A tyrosine, set on a loop beside a cluster of acidic side chains, marked one end of the site on the target, acyl carrier protein from Burkholderia. The rest lay mostly across strands bearing valines, an isoleucine and a mix of polar and charged residues.

Target sequence: MADSSSTRLDALDIDAVVRRLQQHSGDIVFEQRVSIPEADVLCCRYKGERFNVKFDLDYGVFVDRVGELSDEDIAEIVGWLTAV

Starting design, a 93-residue minibinder: SLSKDEVIDAIRDLVIKSVLSKELKERMLKVLDDIRAEPNLDAYEALLKLRAGVEEIKKTYPFEDEADRDNLEHILLEGVNTLIDREERRRAQ

The predicted pose of the binder on its target:
């Protein structure tokens, strides 16, 4: 039985993720996209704290906590990326 | 897999497009140029030298702006660390 959260996140391409981050620009600061072969890193802040959204050719799209964001904060971000 | 030049070009593009001050960008570009010029480095060795170079700048650079320090540490290091993580993952296969 596939995890539907994981599947929804993996179905989004990076341009869709960037658009969703920008739709929440009142809350999320999108700072930079690092593009490398086989992976991209979207460097972001929420409530002043750093996080990344990584688009990995092999591992899909996932949120990577860098700063002191709570589990609830991460869940909010994931909810915004997976569409409402 | 990435070549040394592909790694350096990727980080160079990141530096050029970043919001870092001009002086800090010039310092980073110097690091990239020195690593590109060093013969016989593979992509992984170049990435390790890049991380070391960023860490040295973080320690020695007279930051005027906290945003510059944050951007150097979090944006550039996250890009470099992601590339390192992928190379290590590939080598472990």
């Amino acid at each position: 039985m596939a995890d539907s959260s994981s599947t929804r996140l993996d179905a989004l391409d990076i341009d869709a993720v960037v658009r969703r981050l920008q739709q929440h620009s009142g809350d999320i600061v999108f700072e930079q996209r690092v593009s490398i072969p086989e992976a991209d890193v979207l460097c972001c802040r929420y409530k002043g704290e750093r996080f990344n959204v990584k688009f990995d050719l092999d591992y899909g799209v996932f949120v990577d906590r860098v700063g002191e964001l709570s589990d609830e904060d991460i869940a909010e971000i994931v909810g915004w990326l997976t569409a409402v | 897999s990435l070549s040394k030049d592909e790694v350096i070009d990727a980080i160079r593009d990141l530096v050029i497009k970043s919001v870092l001050s001009k002086e800090l960008k010039e310092r980073m570009l110097k690091v990239l140029d020195d690593i590109r010029a060093e013969p016989n480095l593979d992509a992984y060795e170049a990435l390790l030298k890049l991380r070391a170079g960023v860490e040295e700048i973080k320690k020695t650079y007279p930051f005027e702006d906290e945003a510059d320090r944050d951007n150097l540490e979090h944006i550039l290091l996250e890009g470099v660390n992601t590339l390192i993580d992928r190379e290590e993952r590939r080598r472990a296969q």

The binder met the target mainly through helix 4, from His74 to Arg89, while its Leu2 and Leu14 rested on the target's Pro37 and Val34. Each variant was made from the best design so far, called the parent, and compared with it. All structures and outcomes here were predicted by computer, and none was tested experimentally.

## Variant 1: D70S

D70S, in helix 4, left predicted binding about the same, and the parent was kept. The binder's Asp70 had only grazed the target's Arg45, and serine made no lasting contact, so there was probably little to lose. A new salt bridge from binder Glu78 to target Arg50 brought no net advantage.

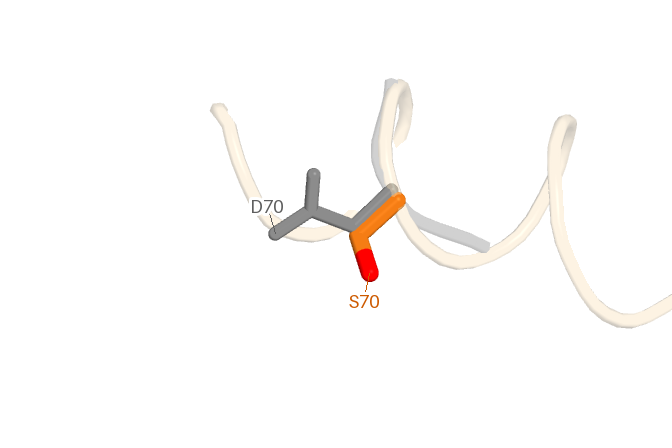
D70S with the old binder laid onto the new pose, the old side chain gray and the new one orange; target residues, blue in close-ups, are too distant to appear here. In every panel, a dashed line is a polar contact in that particular model; some don't hold up in repeat predictions, and the text doesn't count them.

## Variant 2: L83T+R86P+R89E

The helix 4 swaps L83T+R86P+R89E came out behind in the prediction. In the parent, Leu83 lay against target Ile36, Arg89 against target Tyr59, and Arg86 formed salt bridges with the target's Glu38, Asp56 and Asp58. The variant could not be placed reliably. Reduced hydrophobic contact, a helix-breaking proline and negative charge near an acidic patch were all plausible causes.

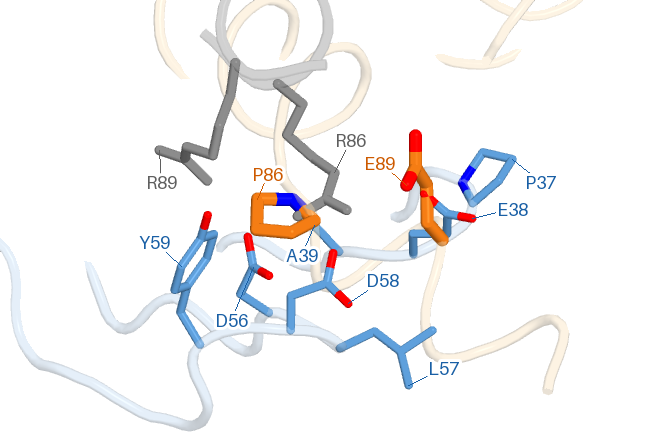
R86P and R89E laid onto the parent's pose, near target Glu38, Asp56, Asp58 and Tyr59.

## Variant 3: R86E

With R86E alone, the binder was predicted to bind more weakly. The swap put a carboxylate where arginine had paired with the target's Glu38, Asp56 and Asp58, and no dependable pose emerged. Attraction had probably turned into repulsion.

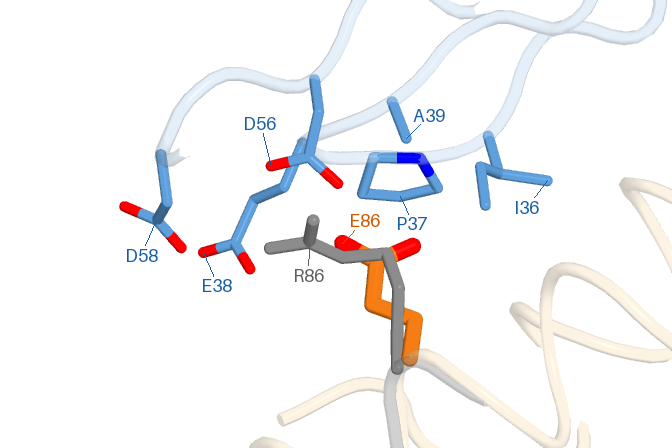
R86E laid onto the parent's pose, with target Glu38, Asp56 and Asp58.

## Variant 4: L14S

L14S, in helix 1, underperformed in silico. Leucine had covered the target's Val34, and with serine the binder's position became uncertain. A small polar side chain is a poor partner for valine, which suggested that this hydrophobic contact mattered.

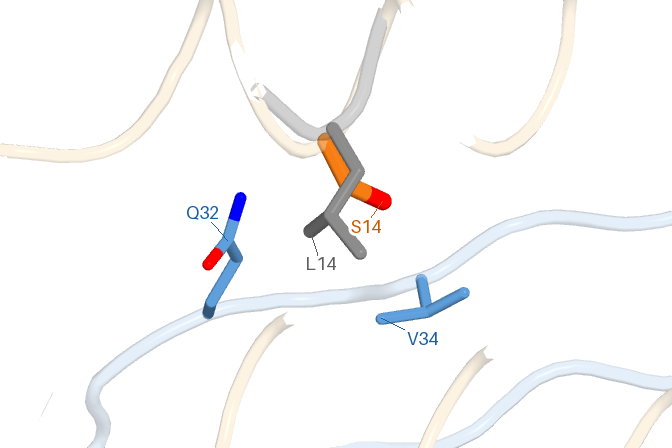
L14S laid onto the parent's pose, beside target Gln32 and Val34.

## Variant 5: H74D+R86F+R89I

The modelled interface deteriorated with H74D+R86F+R89I. The parent's His74 had leaned on target Arg50, its Arg86 on the acidic patch and its Arg89 on target Tyr59. Although aspartate might suit an arginine and isoleucine an aromatic ring, no convincing complex formed. Losing the salt bridges of Arg86 may have been enough, but the swaps were not separated.

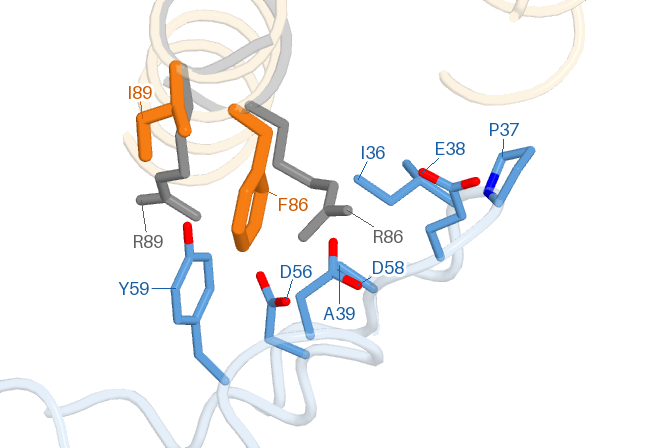
R86F and R89I laid onto the parent's pose, with target Glu38, Asp56, Asp58 and Tyr59.

## Variant 6: L14G

L14G brought a predicted loss. Glycine left no side chain to cover the target's Val34, and the binder found no settled pose. Glycine can also loosen a helix, but the similar result with serine pointed to the missing leucine as the shared cause.

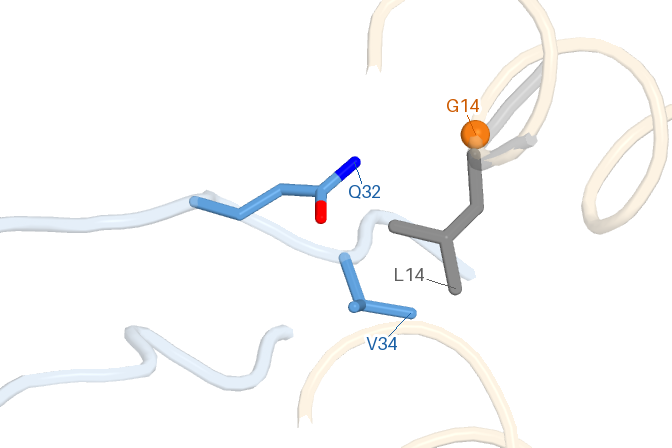
L14G laid onto the parent's pose, next to target Gln32 and Val34.

## Variant 7: R86V

R86V fell behind the parent in the prediction. Short, uncharged valine could not replace arginine's salt bridges to the target's Glu38, Asp56 and Asp58, and the placement was unreliable. Since a neutral residue fared poorly too, the patch seemed to call for a long, positive side chain.

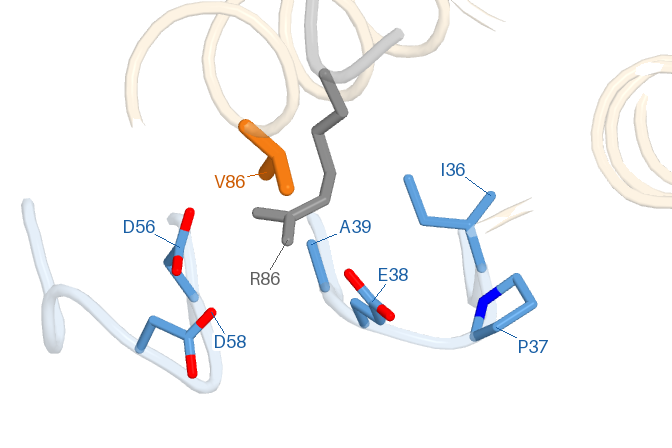
R86V among target Ile36, Glu38, Asp56 and Asp58.

## Variant 8: S18Q+E66Q+E78Q

S18Q+E66Q+E78Q finished level with the parent in silico and was not carried forward. The binder's Gln18, in a loop, brushed target Gln32, while its Gln66 held no steady contact. Its position 78 traded a hydrogen bond to target Asn52 for packing against Val34 and Cys43. Nearby contacts also shifted, with binder His74 moving from target Arg50 to Gln32, so gains and losses may have cancelled.

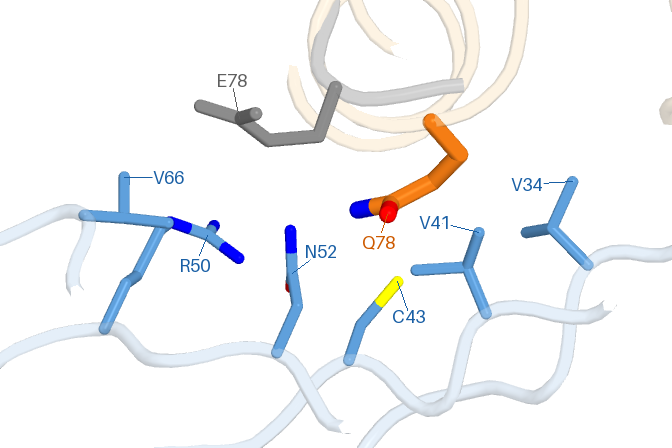
E78Q with target Val34, Cys43, Arg50 and Asn52.

## Variant 9: I75P

I75P made no appreciable difference to predicted binding, so the parent stayed. Proline sat against the target's Gln32 as isoleucine had. It usually strains a helix, but any such cost to helix 4 went unseen here.

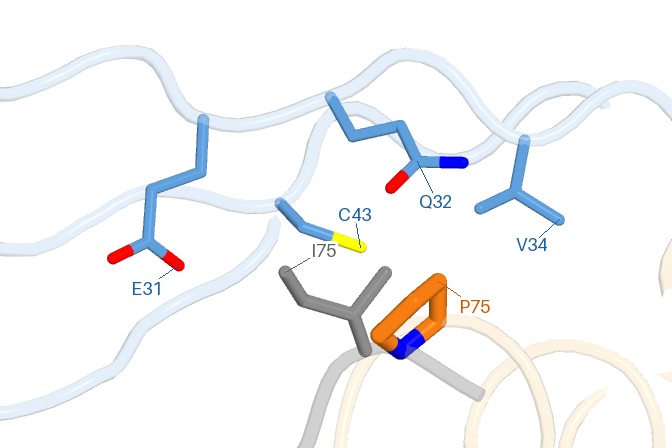
I75P near target Glu31, Gln32, Val34 and Cys43.

## Variant 10: L83F

The L83F variant was predicted to bind more tightly and became the parent. Leucine had touched only the target's Ile36, whereas phenylalanine reached Pro37 as well, and binder Arg86 gained contact with target Tyr59. The broader ring probably covered this nonpolar spot more fully.

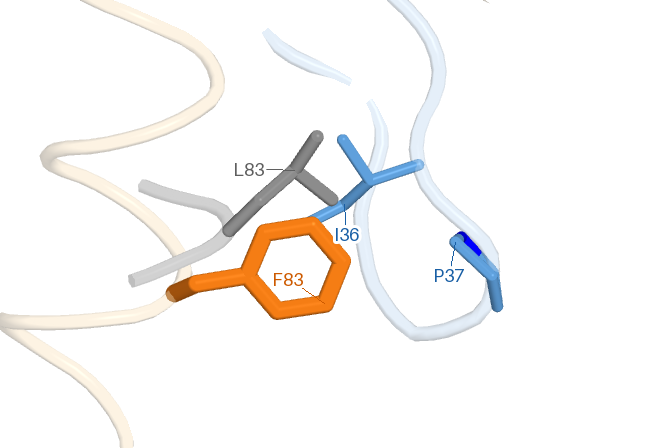
L83F against target Ile36 and Pro37.

## Variant 11: A10F

A10F, in helix 1, underperformed the new parent in silico. Alanine had fitted against the target's Pro37, and with phenylalanine no trustworthy pose was found. The space was probably too tight for a ring.

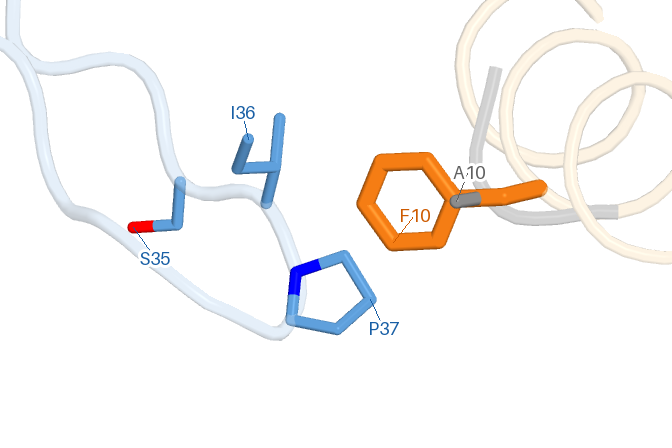
A10F beside target Ser35, Ile36 and Pro37.

## Variant 12: E78Q

On its own, E78Q caused a large predicted loss. The parent's Glu78 had hydrogen-bonded to target Asn52, and the variant had no well-defined pose. Glutamine can also form hydrogen bonds, and it had been tolerated in variant 8, with other swaps and the earlier parent. The contacts did not explain the difference.

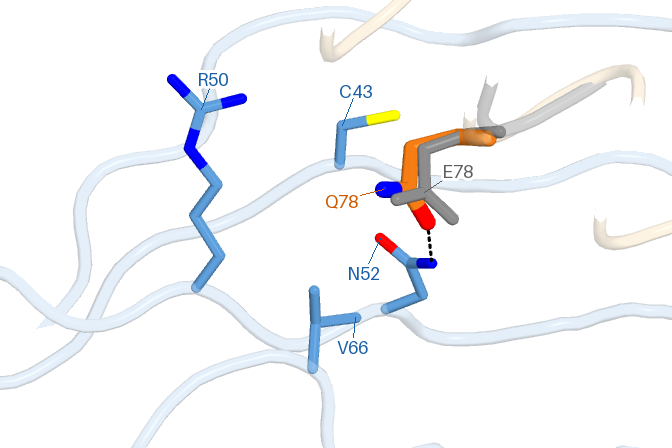
E78Q with target Cys43, Arg50, Asn52 and Val66.

## Variant 13: R89Q

R89Q came out far behind in the prediction. Near the end of helix 4, arginine had lain against the target's Tyr59 and Phe62, and without it the binder could not be positioned with any certainty. A long cationic side chain suits aromatic rings in acidic surroundings, and glutamine may have lacked the reach or the charge.

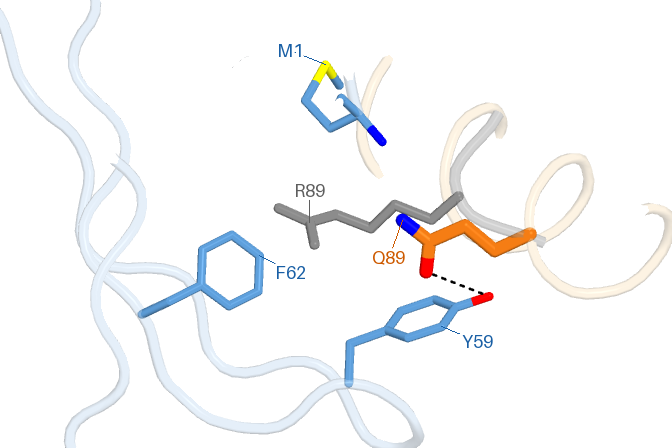
R89Q near target Met1, Tyr59 and Phe62.

## Variant 14: H74L

With H74L the modelled interface improved greatly, and the swap joined L83F in the parent. Histidine had been hydrogen-bonded to the target's Glu31 and Arg50 and in contact with Cys43. Leucine gave up those bonds and simply rested against Glu31 and Arg50. It may have fitted their aliphatic stems better, at a lower cost in shedding water, though the contacts alone did not account for so large a gain.

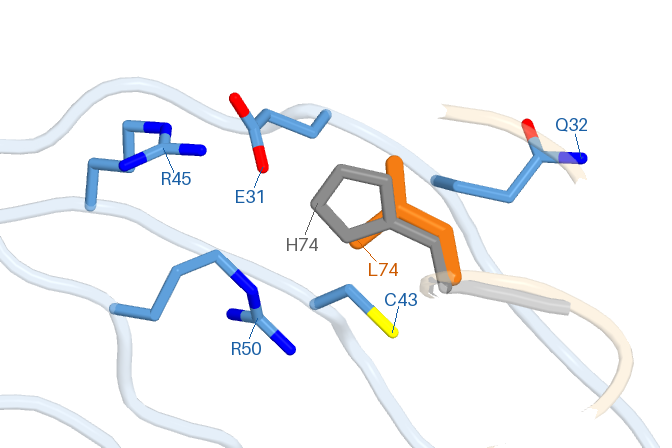
H74L among target Glu31, Gln32, Cys43 and Arg50.

## Variant 15: L14M+F83V+R90Q

The L14M+F83V+R90Q variant was predicted to bind far more weakly. In the parent, Leu14 covered target Val34, Phe83 spanned target Ile36 and Pro37, and Arg90 just skimmed target Tyr59. No reliable complex remained. Reshaping the hydrophobic contacts at 14 and 83 seemed the likelier cause, but no single swap could be blamed.

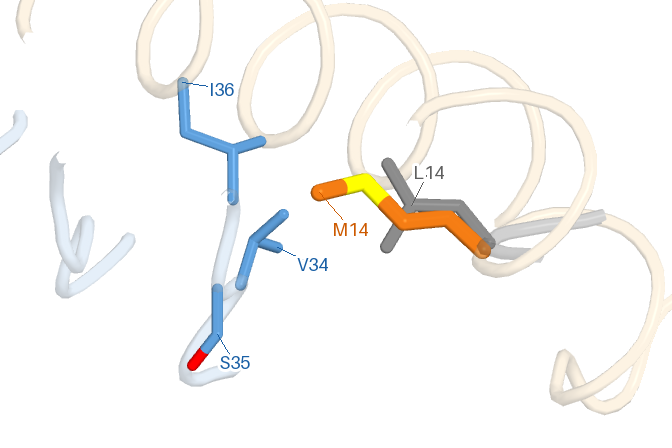
L14M laid onto the parent's pose, with target Val34, Ser35 and Ile36.

## Variant 16: A10V

The modelled interface deteriorated with A10V. Valine kept alanine's contact with target Pro37 and added Ile36, but the binder's Leu2 and Phe83 both lost touch with Pro37. As with phenylalanine, extra bulk at position 10 appeared to crowd a close fit.

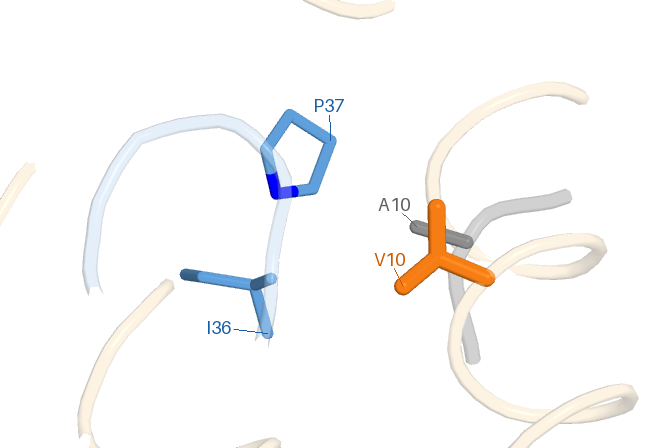
A10V against target Ile36 and Pro37.

## Variant 17: V7K+D70E+E78A

V7K+D70E+E78A outperformed the parent in silico and was kept. The binder's position 7 had no stable target contact before or after, and its Glu70 only grazed target Arg50. Its Glu78 had touched target Cys43, with a salt bridge to Arg50 and a hydrogen bond to Asn52, whereas Ala78 nestled against target Val34 and Val41.

Elsewhere, binder Leu74 shifted from target Glu31 and Arg50 to Gln32. The binder's Leu2 and Leu77 picked up target Glu38 and Val66, respectively, while its Phe83 left Pro37. A small nonpolar residue may have let helix 4 settle onto the valines in a way glutamine could not, but E78A was never tried alone.

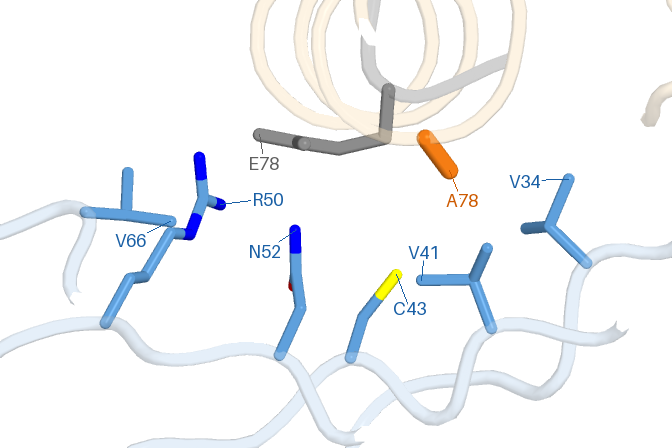
E78A with target Val34, Val41, Cys43, Arg50 and Asn52.

## The resulting design

Variant 17 was the best design overall and came out far ahead of the start in the prediction, with a confidently modelled interface. It carried V7K+D70E+H74L+E78A+L83F.

Final sequence: SLSKDEKIDAIRDLVIKSVLSKELKERMLKVLDDIRAEPNLDAYEALLKLRAGVEEIKKTYPFEDEADRENLELILLAGVNTFIDREERRRAQ

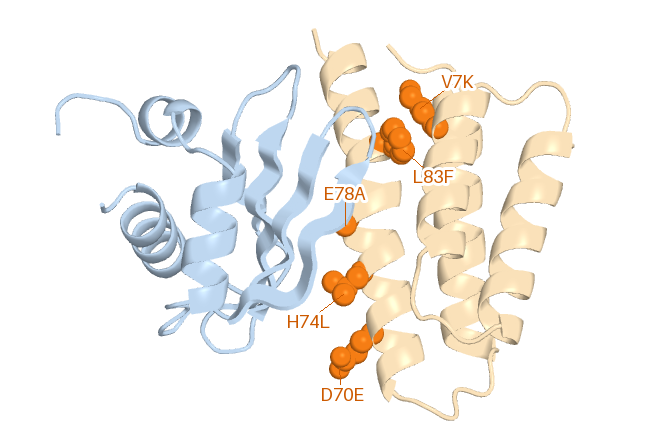
The whole final complex, with the target pale blue, the binder pale orange and side chains that differ from the start as orange spheres.

## What this target wanted from a binder

The predictions favored a helix with positive charge at one end and a largely nonpolar face along the target's strands. Arginine was preferred at binder position 86, facing the target's Glu38, Asp56 and Asp58, and at 89, facing its Tyr59 and Phe62. Along the face, they favored phenylalanine at 83 over target Ile36 and leucine at 74 against target Gln32 and Cys43. Alanine at 78 appeared to suit the target's valines, though only as part of a combined change. From helix 1, they favored leucine at 14 on target Val34 and a small alanine at 10 beside target Pro37.

In the final model, binder Glu73 also paired with target Arg50, and binder Thr82 and Asp85 with target Lys54, although Asp85 lay close to the like-charged target Asp64. These positions were never varied.

The predictions argued against replacing Arg86 or Arg89, shrinking Leu14 or enlarging Ala10 in the binder, and glutamine at 78 was risky. Binder positions 70 and 75 seemed more forgiving.